# Designing a nanobody against a ribonuclease P protein

The target is the protein component of ribonuclease P from Chitinophagia, an enzyme that trims precursor transfer RNAs.

Target sequence: MSKIFTYQKKDKLKSRKQTQNLFSFGKSMTNAPLRLIYTLEKIETTDAANPMDLVLQAGVGAPTKQFKKAVQRNRVKRLLREAYRLAKPAFIAQLPLKDMRLNLFVLYMDTNVLPQSEINAKMVGLLNQLVKRIYGQA

Starting nanobody: QVQLVESGGGLVQAGGSLRLSCAASGITISDYAMAWYRQDPGKQRALVARIFLPDLTEYDDSVKGRFTISRDNAKNTVHLQMNSLKPEDTAVYYCNAKLALGRPDYWGQGTQVTVSS

Co-folded model of the target and the binder:
Amino acid sequence: MSKIFTYQKKDKLKSRKQTQNLFSFGKSMTNAPLRLIYTLEKIETTDAANPMDLVLQAGVGAPTKQFKKAVQRNRVKRLLREAYRLAKPAFIAQLPLKDMRLNLFVLYMDTNVLPQSEINAKMVGLLNQLVKRIYGQA
Amino acid sequence: QVQLVESGGGLVQAGGSLRLSCAASGITISDYAMAWYRQDPGKQRALVARIFLPDLTEYDDSVKGRFTISRDNAKNTVHLQMNSLKPEDTAVYYCNAKLALGRPDYWGQGTQVTVSS
Repeated sequence: MSKIFTYQKKDKLKSRKQTQNLFSFGKSMTNAPLRLIYTLEKIETTDAANPMDLVLQAGVGAPTKQFKKAVQRNRVKRLLREAYRLAKPAFIAQLPLKDMRLNLFVLYMDTNVLPQSEINAKMVGLLNQLVKRIYGQA
Repeated sequence: QVQLVESGGGLVQAGGSLRLSCAASGITISDYAMAWYRQDPGKQRALVARIFLPDLTEYDDSVKGRFTISRDNAKNTVHLQMNSLKPEDTAVYYCNAKLALGRPDYWGQGTQVTVSS
């Protein structure tokens, strides 16, 4: 199987420092069994004539509390990554942000692992909640 | 120059319906989150309904199930279908166009909706 679809290096959370910052200062929302944690920050740029497109980086997790074995965690993470891959194009289309960095992390918070199709729907619902929150803040 | 022009307001009896329209020029509404706000005397404008890109919607709890926001991209027009109207719905209604975060909003002039008991 190829690498995660278009889940390229630029799309991943790149460092332990970025991940720690996200969990320390991020805001959260829930669409059970999924929980999303995010930060949204302005990028300082010297070129006002050429605004940068949104820098979006995402990670997924299956907490050890819910999933004791690594095989279980890897399966859940794979389901989450596929759901995110499918939801991402519509999600990005809803957020034509410039000069912003959005870091997000999605956790699976239940021991009962839903089918892929239900996780896909939960991911879409969760990302839609985030869109509404982002517009509500402006 | 951006212009949002509301129409369709007026006087209606409780239980009746109105359809508000917002004709946009100077922008392409398919690029914007479009919304309806209301304003009561002495109060700030409050969100009634918003339609995001492309068609995700959001409603104030007081109007859910009674009001429907929609867009007609071909006519560059946004609508608010207002059913089962109540005297509490009496207000000036404004059309709004918004890009996400940090961009100026565009506003229409407002249209009066009056619901008599």

The site includes a target helix carrying N128, V131, K132, I134 and Y135, a neighbouring helix end and loop from A93 to L97, and L40 on a strand. Both chains are numbered sequentially, without an antibody numbering scheme. All structures and binding outcomes here come from computer prediction, not measurement.

Mutations are always in the nanobody. Each mutant is compared with the parent sequence, the best design up to that point.

## 1. F52Y+P54I

In CDR2, F52 lies against target V131, K132 and Y135, while P54 grazes Q94. What do an added hydroxyl and a branched side chain do?

Predicted affinity is higher, and this mutant becomes the parent sequence. Y52 keeps the same partners. I54 packs against target A93 and Q94, and the backbones of binder L53 and I54 hydrogen-bond to Q94. Replacing proline frees a backbone NH, which may contribute.

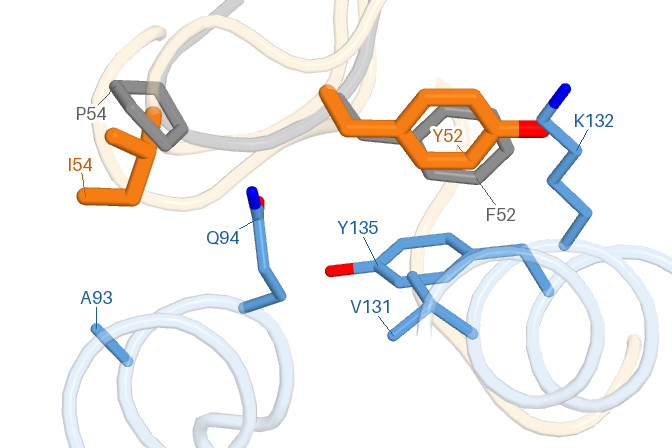
F52Y+P54I beside target A93, Q94, V131, K132 and Y135, with old side chains gray, new ones orange and target residues blue. Here and below, any dashes link polar atoms that lie close in one sampled model; the text follows the consensus of the predictions, so the two can differ.

## 2. D31S+L53N

D31 in CDR1 has no stable contact, whereas L53 rests on target Q94, P96 and Y135. Can both become small and polar?

The pair is expected to reduce affinity sharply, and the model finds no reliable complex. Asparagine may suit the nonpolar rings of target P96 and Y135 poorly, though neither mutation is tested alone.

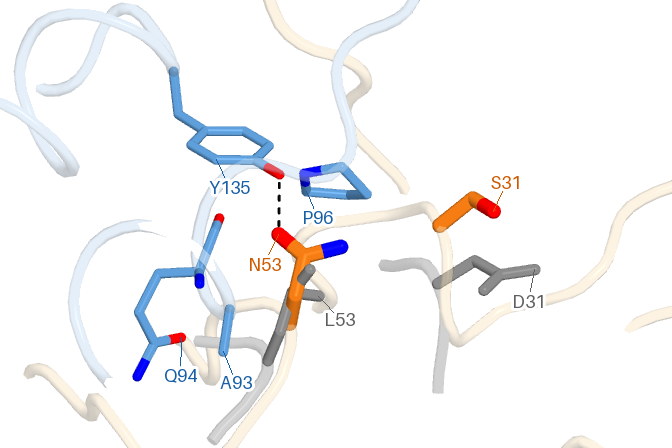
D31S+L53N near target Q94, P96 and Y135.

## 3. I54H+L56I+A100E

I54 covers target A93 and Q94, L56 meets N128, V131 and K132, and A100 in CDR3 touches Y135. How do an imidazole, a shifted branch and an acid fare?

They are predicted to be very damaging, leaving the binder's placement uncertain. Burying glutamate beside target Y135 could be costly, since a charge must shed water.

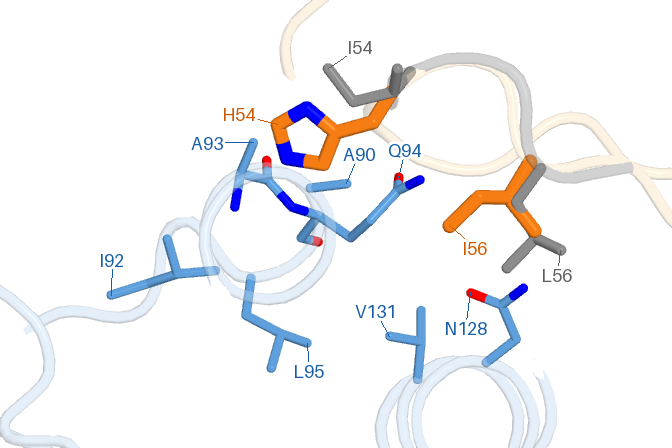
I54H+L56I, overlaid on the parent pose, near target A93, Q94, N128 and V131.

## 4. Y52F+L53G+I54P+L101P

This reverses the first mutations and replaces L53, beside target Q94, P96 and Y135, and L101, against target L40, L97 and M100. What follows?

The set is predicted to be tolerated, with little change, and the parent sequence stays. F52 keeps its partners, while G53 and P54 only skim the target. P101 meets target I134, and binder K98 replaces A100 against Y135. These new contacts may offset the losses, and neither leucine appears indispensable.

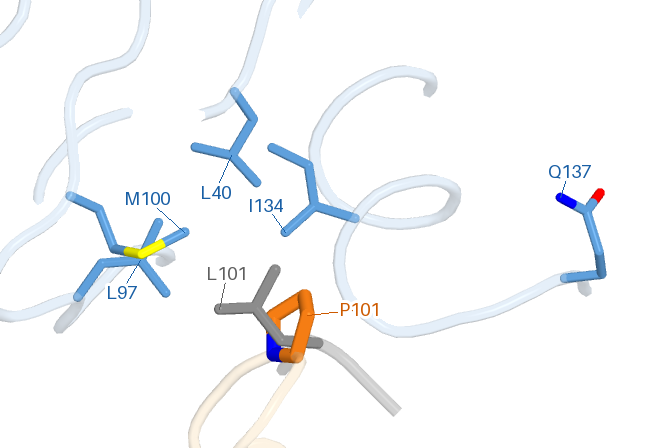
L101P among target L40, L97, M100 and I134.

## 5. Y52W+L53S

Y52 sits on target V131, K132 and Y135, and L53 on Q94, P96 and Y135. What if one grows while the other shrinks?

Computed binding goes down steeply, with no trustworthy arrangement. Tryptophan may crowd the helix, or serine may bury an unpaired hydroxyl. Lost bulk at 53 is an incomplete explanation, since glycine was accepted in mutant 4.

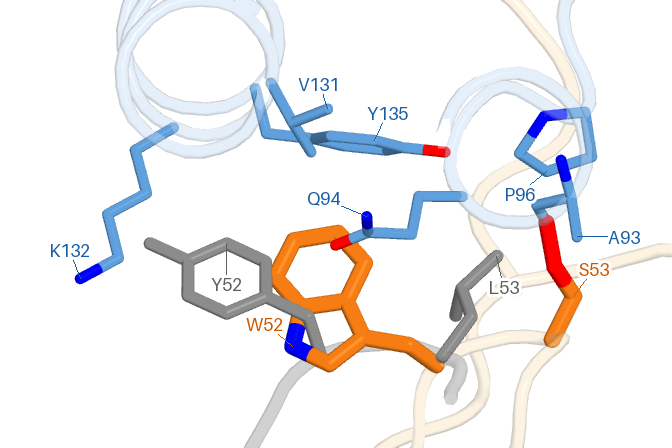
Y52W+L53S facing target Q94, P96, V131, K132 and Y135.

## 6. Y52A+K98W+L101N

Y52 lies along the helix, binder K98 brushes target Y135, and L101 contacts target L40, L97 and M100. Can aromatic bulk move from CDR2 to CDR3?

Predicted affinity is much lower, and the docking is unresolved. Alanine removes the ring from the helix and asparagine brings an amide to a greasy patch; either could be responsible.

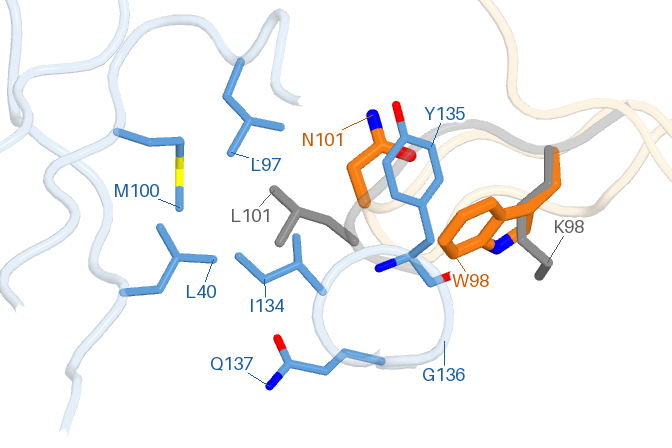
K98W+L101N, overlaid on the parent pose, near target L40, L97, M100 and Y135.

## 7. I54H+D55Q+A100W+L101V

I54 and, lightly, D55 touch target Q94; A100 meets Y135, and L101 the L97 patch. What comes of reshaping both loops?

This is expected to hurt badly, and no dependable complex emerges. Tryptophan may be too large at 100, although I54H, shared with mutant 3, is also suspect.

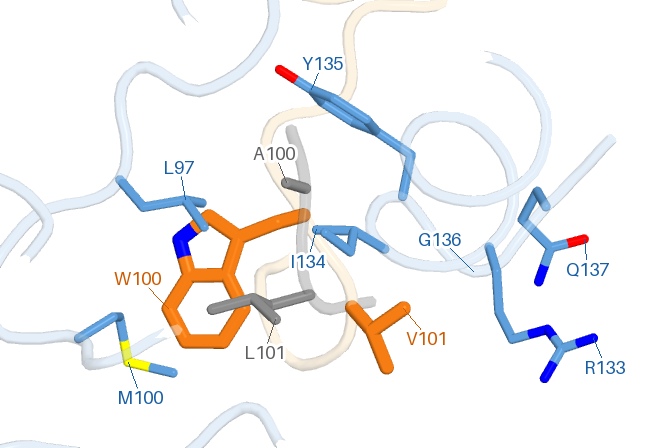
A100W+L101V near target L97, M100, I134 and Y135.

## 8. D31T+L99D+A100V

D31 makes no lasting contact, L99 grazes target Y135, and A100 packs against it. What happens with threonine, aspartate and valine?

The combination is expected to enhance affinity greatly and becomes the parent sequence. V100 reaches target P96 and L97 as well as Y135, plausibly filling a nonpolar gap. T31 still has no steady partner and D99 only skims target Y135 and A138, so valine is the likeliest contributor, though it is not isolated.

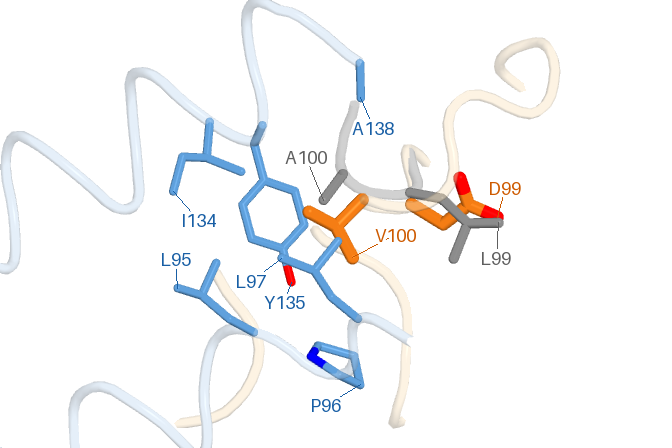
L99D+A100V beside target P96, L97, Y135 and A138.

## 9. E58Q+D99Y+G102W

E58 leans on target K132, while D99 and G102 lightly touch A138, and D99 also Y135. What does trading acids for neutral groups and adding rings achieve?

Computed binding goes down, so the parent sequence stands. Q58 still meets target K132, Y99 hydrogen-bonds to the P96 backbone, and W102 reaches K42 and M100. The added contacts do not explain the decline; losing negative charge against a lysine-rich target might.

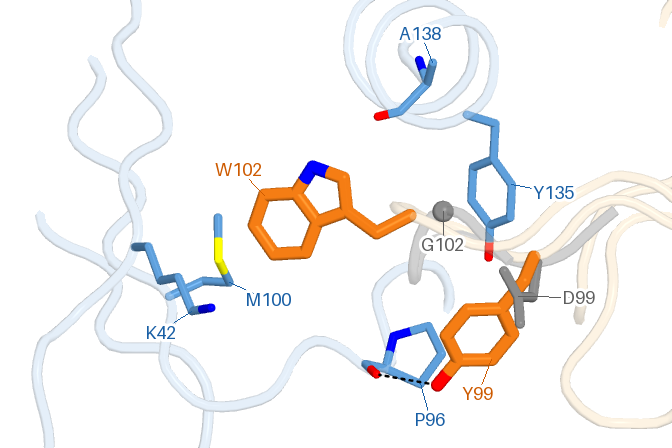
D99Y+G102W near target K42, P96, M100 and Y135.

## 10. Y52P+D55I+V100E+L101R

Y52 contacts target K132 and Y135, D55 grazes Q94, V100 sits among P96, L97 and Y135, and L101 touches L97. How does the site take these replacements?

Predicted affinity is far lower, without a credible docked structure. Charges probably suit the surface around target L97 poorly, and proline could distort CDR2.

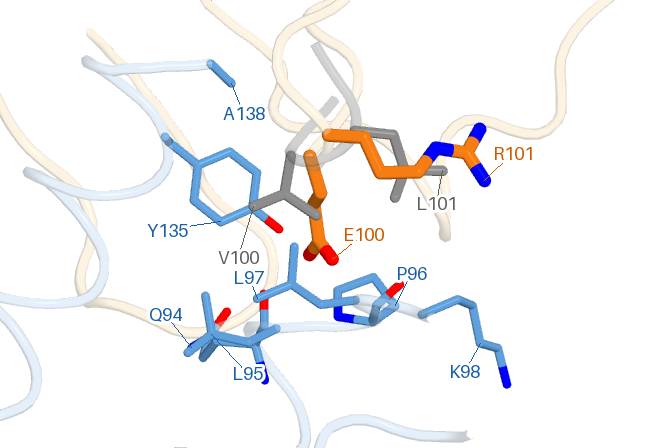
V100E+L101R, overlaid on the parent pose, near target P96, L97 and Y135.

## 11. D55G+E58D+K98R+P104R

D55 brushes target Q94, E58 meets K132, binder K98 lies on Y135, and P104 has no regular partner. What does rearranging these charges do?

The set is predicted to be advantageous and becomes the parent sequence. D58 forms a salt bridge with target K132, perhaps because the shorter acid places its charge better. Binder L101 gains a backbone-to-backbone hydrogen bond with target I134. R98 only skims target Y135 and G136, and G55 and R104 make no steady contact. The credit remains shared.

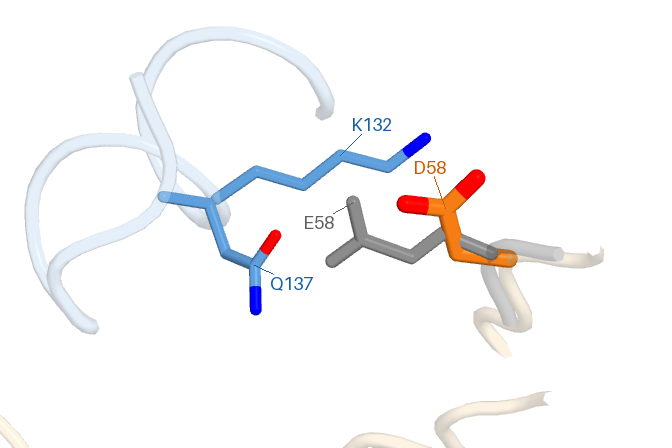
E58D beside target K132 and Q137.

## 12. T31Y+R50H+L53M+L101R

T31 grazes target P96, R50 has no stable partner, L53 contacts Q94 and P96, and L101 touches L97. What is the effect of changing all three CDRs?

The mutant is expected to reduce affinity severely, and its position is uncertain. As in mutant 10, arginine may be mismatched with target L97.

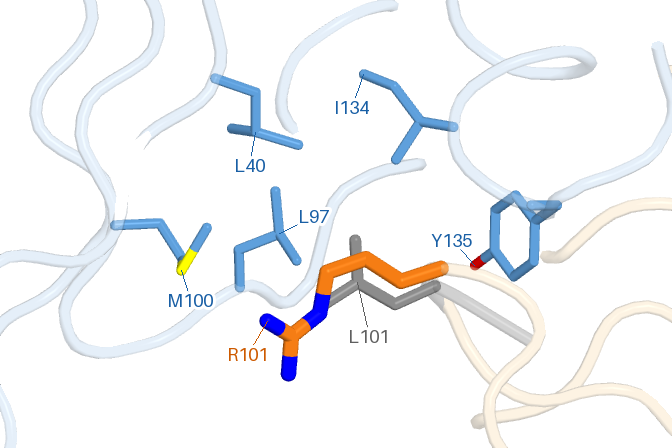
L101R near target L40, L97, M100 and I134.

## 13. A33L+Y52F+I54R+R98K

A33 and Y52 both press on target Y135, which R98 brushes, and I54 covers A93 and Q94. How do two enlargements combine with two reversions?

Computed binding falls a long way, with no convincing complex. F52 and K98 both appeared in well-docked designs, so suspicion falls on crowding at 33 or the charge at 54.

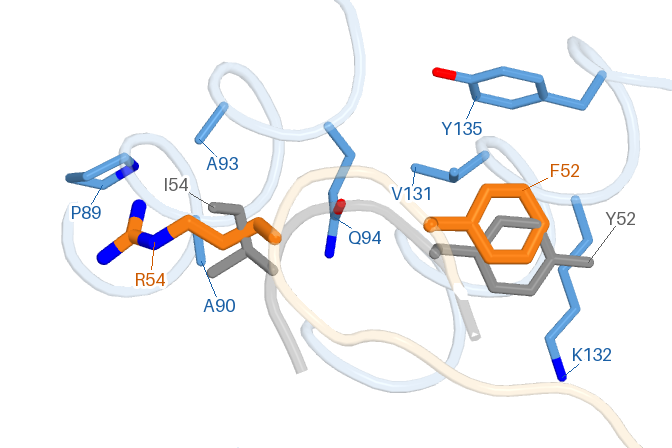
Y52F+I54R near target A93, Q94, K132 and Y135.

## 14. R50K+L53N+G102L

R50 lacks a steady contact, L53 lies on target Q94 and P96, and G102 skims I134 and Y135. How does asparagine fare in this company?

The set is predicted to be highly damaging, and the binder is not reliably placed. L53N recurs from mutant 2, strengthening the case against it, though leucine at 102 could also strain CDR3.

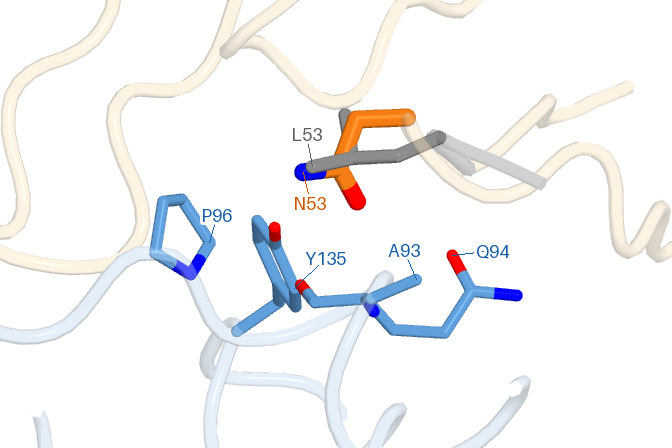
L53N, overlaid on the parent pose, near target Q94, P96 and Y135.

## 15. A33F+I54Y+L56W+V100W

A33 and V100 touch target Y135, I54 meets A93 and Q94, and L56 lies along N128, V131 and K132. What if all become aromatic?

Predicted affinity is much lower, and no pose can be trusted. These positions already contact the target, so large rings probably overfill the space.

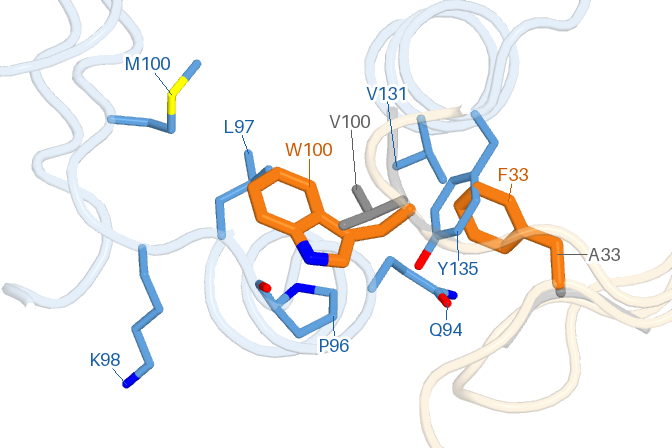
A33F+V100W, overlaid on the parent pose, near target P96, L97, V131 and Y135.

## 16. L53R+V100A+L101R

L53 rests on target Q94 and P96, V100 on P96, L97 and Y135, and L101 on L97. What do two arginines and an alanine bring?

They are expected to hurt considerably, although the complex still forms in the model. R53 adds a hydrogen bond to the target A93 backbone, A100 keeps valine's partners, and R101 meets target L97 and M100. However, the backbone bond to target I134 disappears, as does binder I54's packing on Q94. Extra positive charge may also be unwelcome.

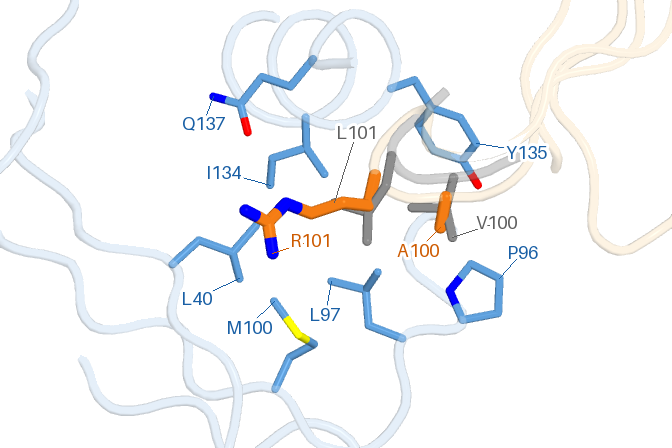
V100A+L101R beside target P96, L97, M100, I134 and Y135.

## 17. L53Y+T57Y+R98S+D99Y

L53 contacts target Q94 and P96, T57 grazes K132, and R98 and D99 brush Y135. What do three tyrosines and a serine offer?

Computed binding goes down markedly. Y53 keeps leucine's contacts and the Y57 backbone hydrogen-bonds to target K132, while S98 and Y99 touch only lightly. Binder I54 loses its packing on target A93 and Q94, and V100 on P96, suggesting that the rings displace useful neighbours.

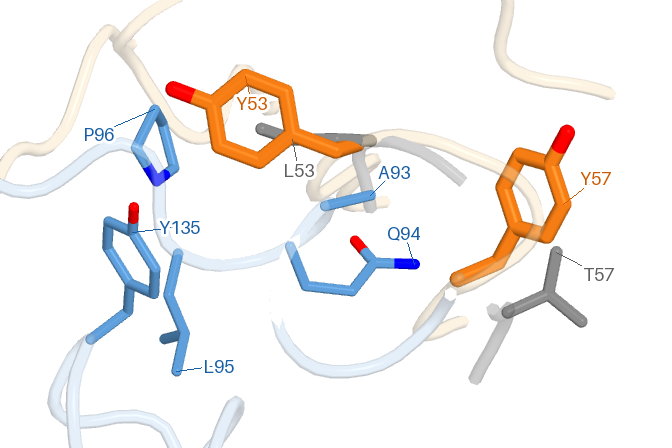
L53Y+T57Y near target A93, Q94, P96 and Y135.

## The final design and what the target wants

Mutant 11 is the best overall, carrying forward the mutations of mutants 1 and 8. Its interface is confidently modelled, and its predicted affinity is far higher than the starting nanobody's.

Final sequence: QVQLVESGGGLVQAGGSLRLSCAASGITISTYAMAWYRQDPGKQRALVARIYLIGLTDYDDSVKGRFTISRDNAKNTVHLQMNSLKPEDTAVYYCNARDVLGRRDYWGQGTQVTVSS

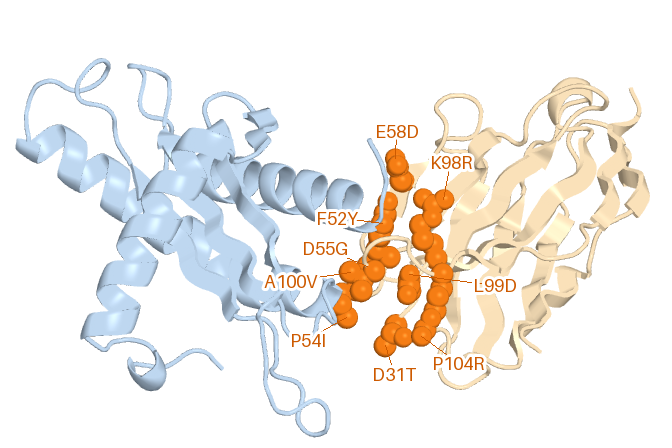
The final complex, with the target pale blue, the binder pale orange and side chains that differ from the start as orange spheres.

The predictions favor compact nonpolar packing around target P96, L97 and Y135, supplied by binder A33, V100 and L101. In CDR2 they favor tyrosine or phenylalanine at 52 and leucine at 56 against the target helix, L53 and I54 beside target Q94, and aspartate at 58 paired with target K132. Backbone hydrogen bonds to target Q94 and I134 complete the interface.

They disfavor glutamate or tryptophan at binder position 100, arginine at 101, larger residues at 33, polar replacements at 53 and 54, and tyrosine at 99. Because every mutant combines mutations, these preferences are inferences. Overall, the predictions favor a close fit over added bulk, with acidic groups placed where a target charge can meet them.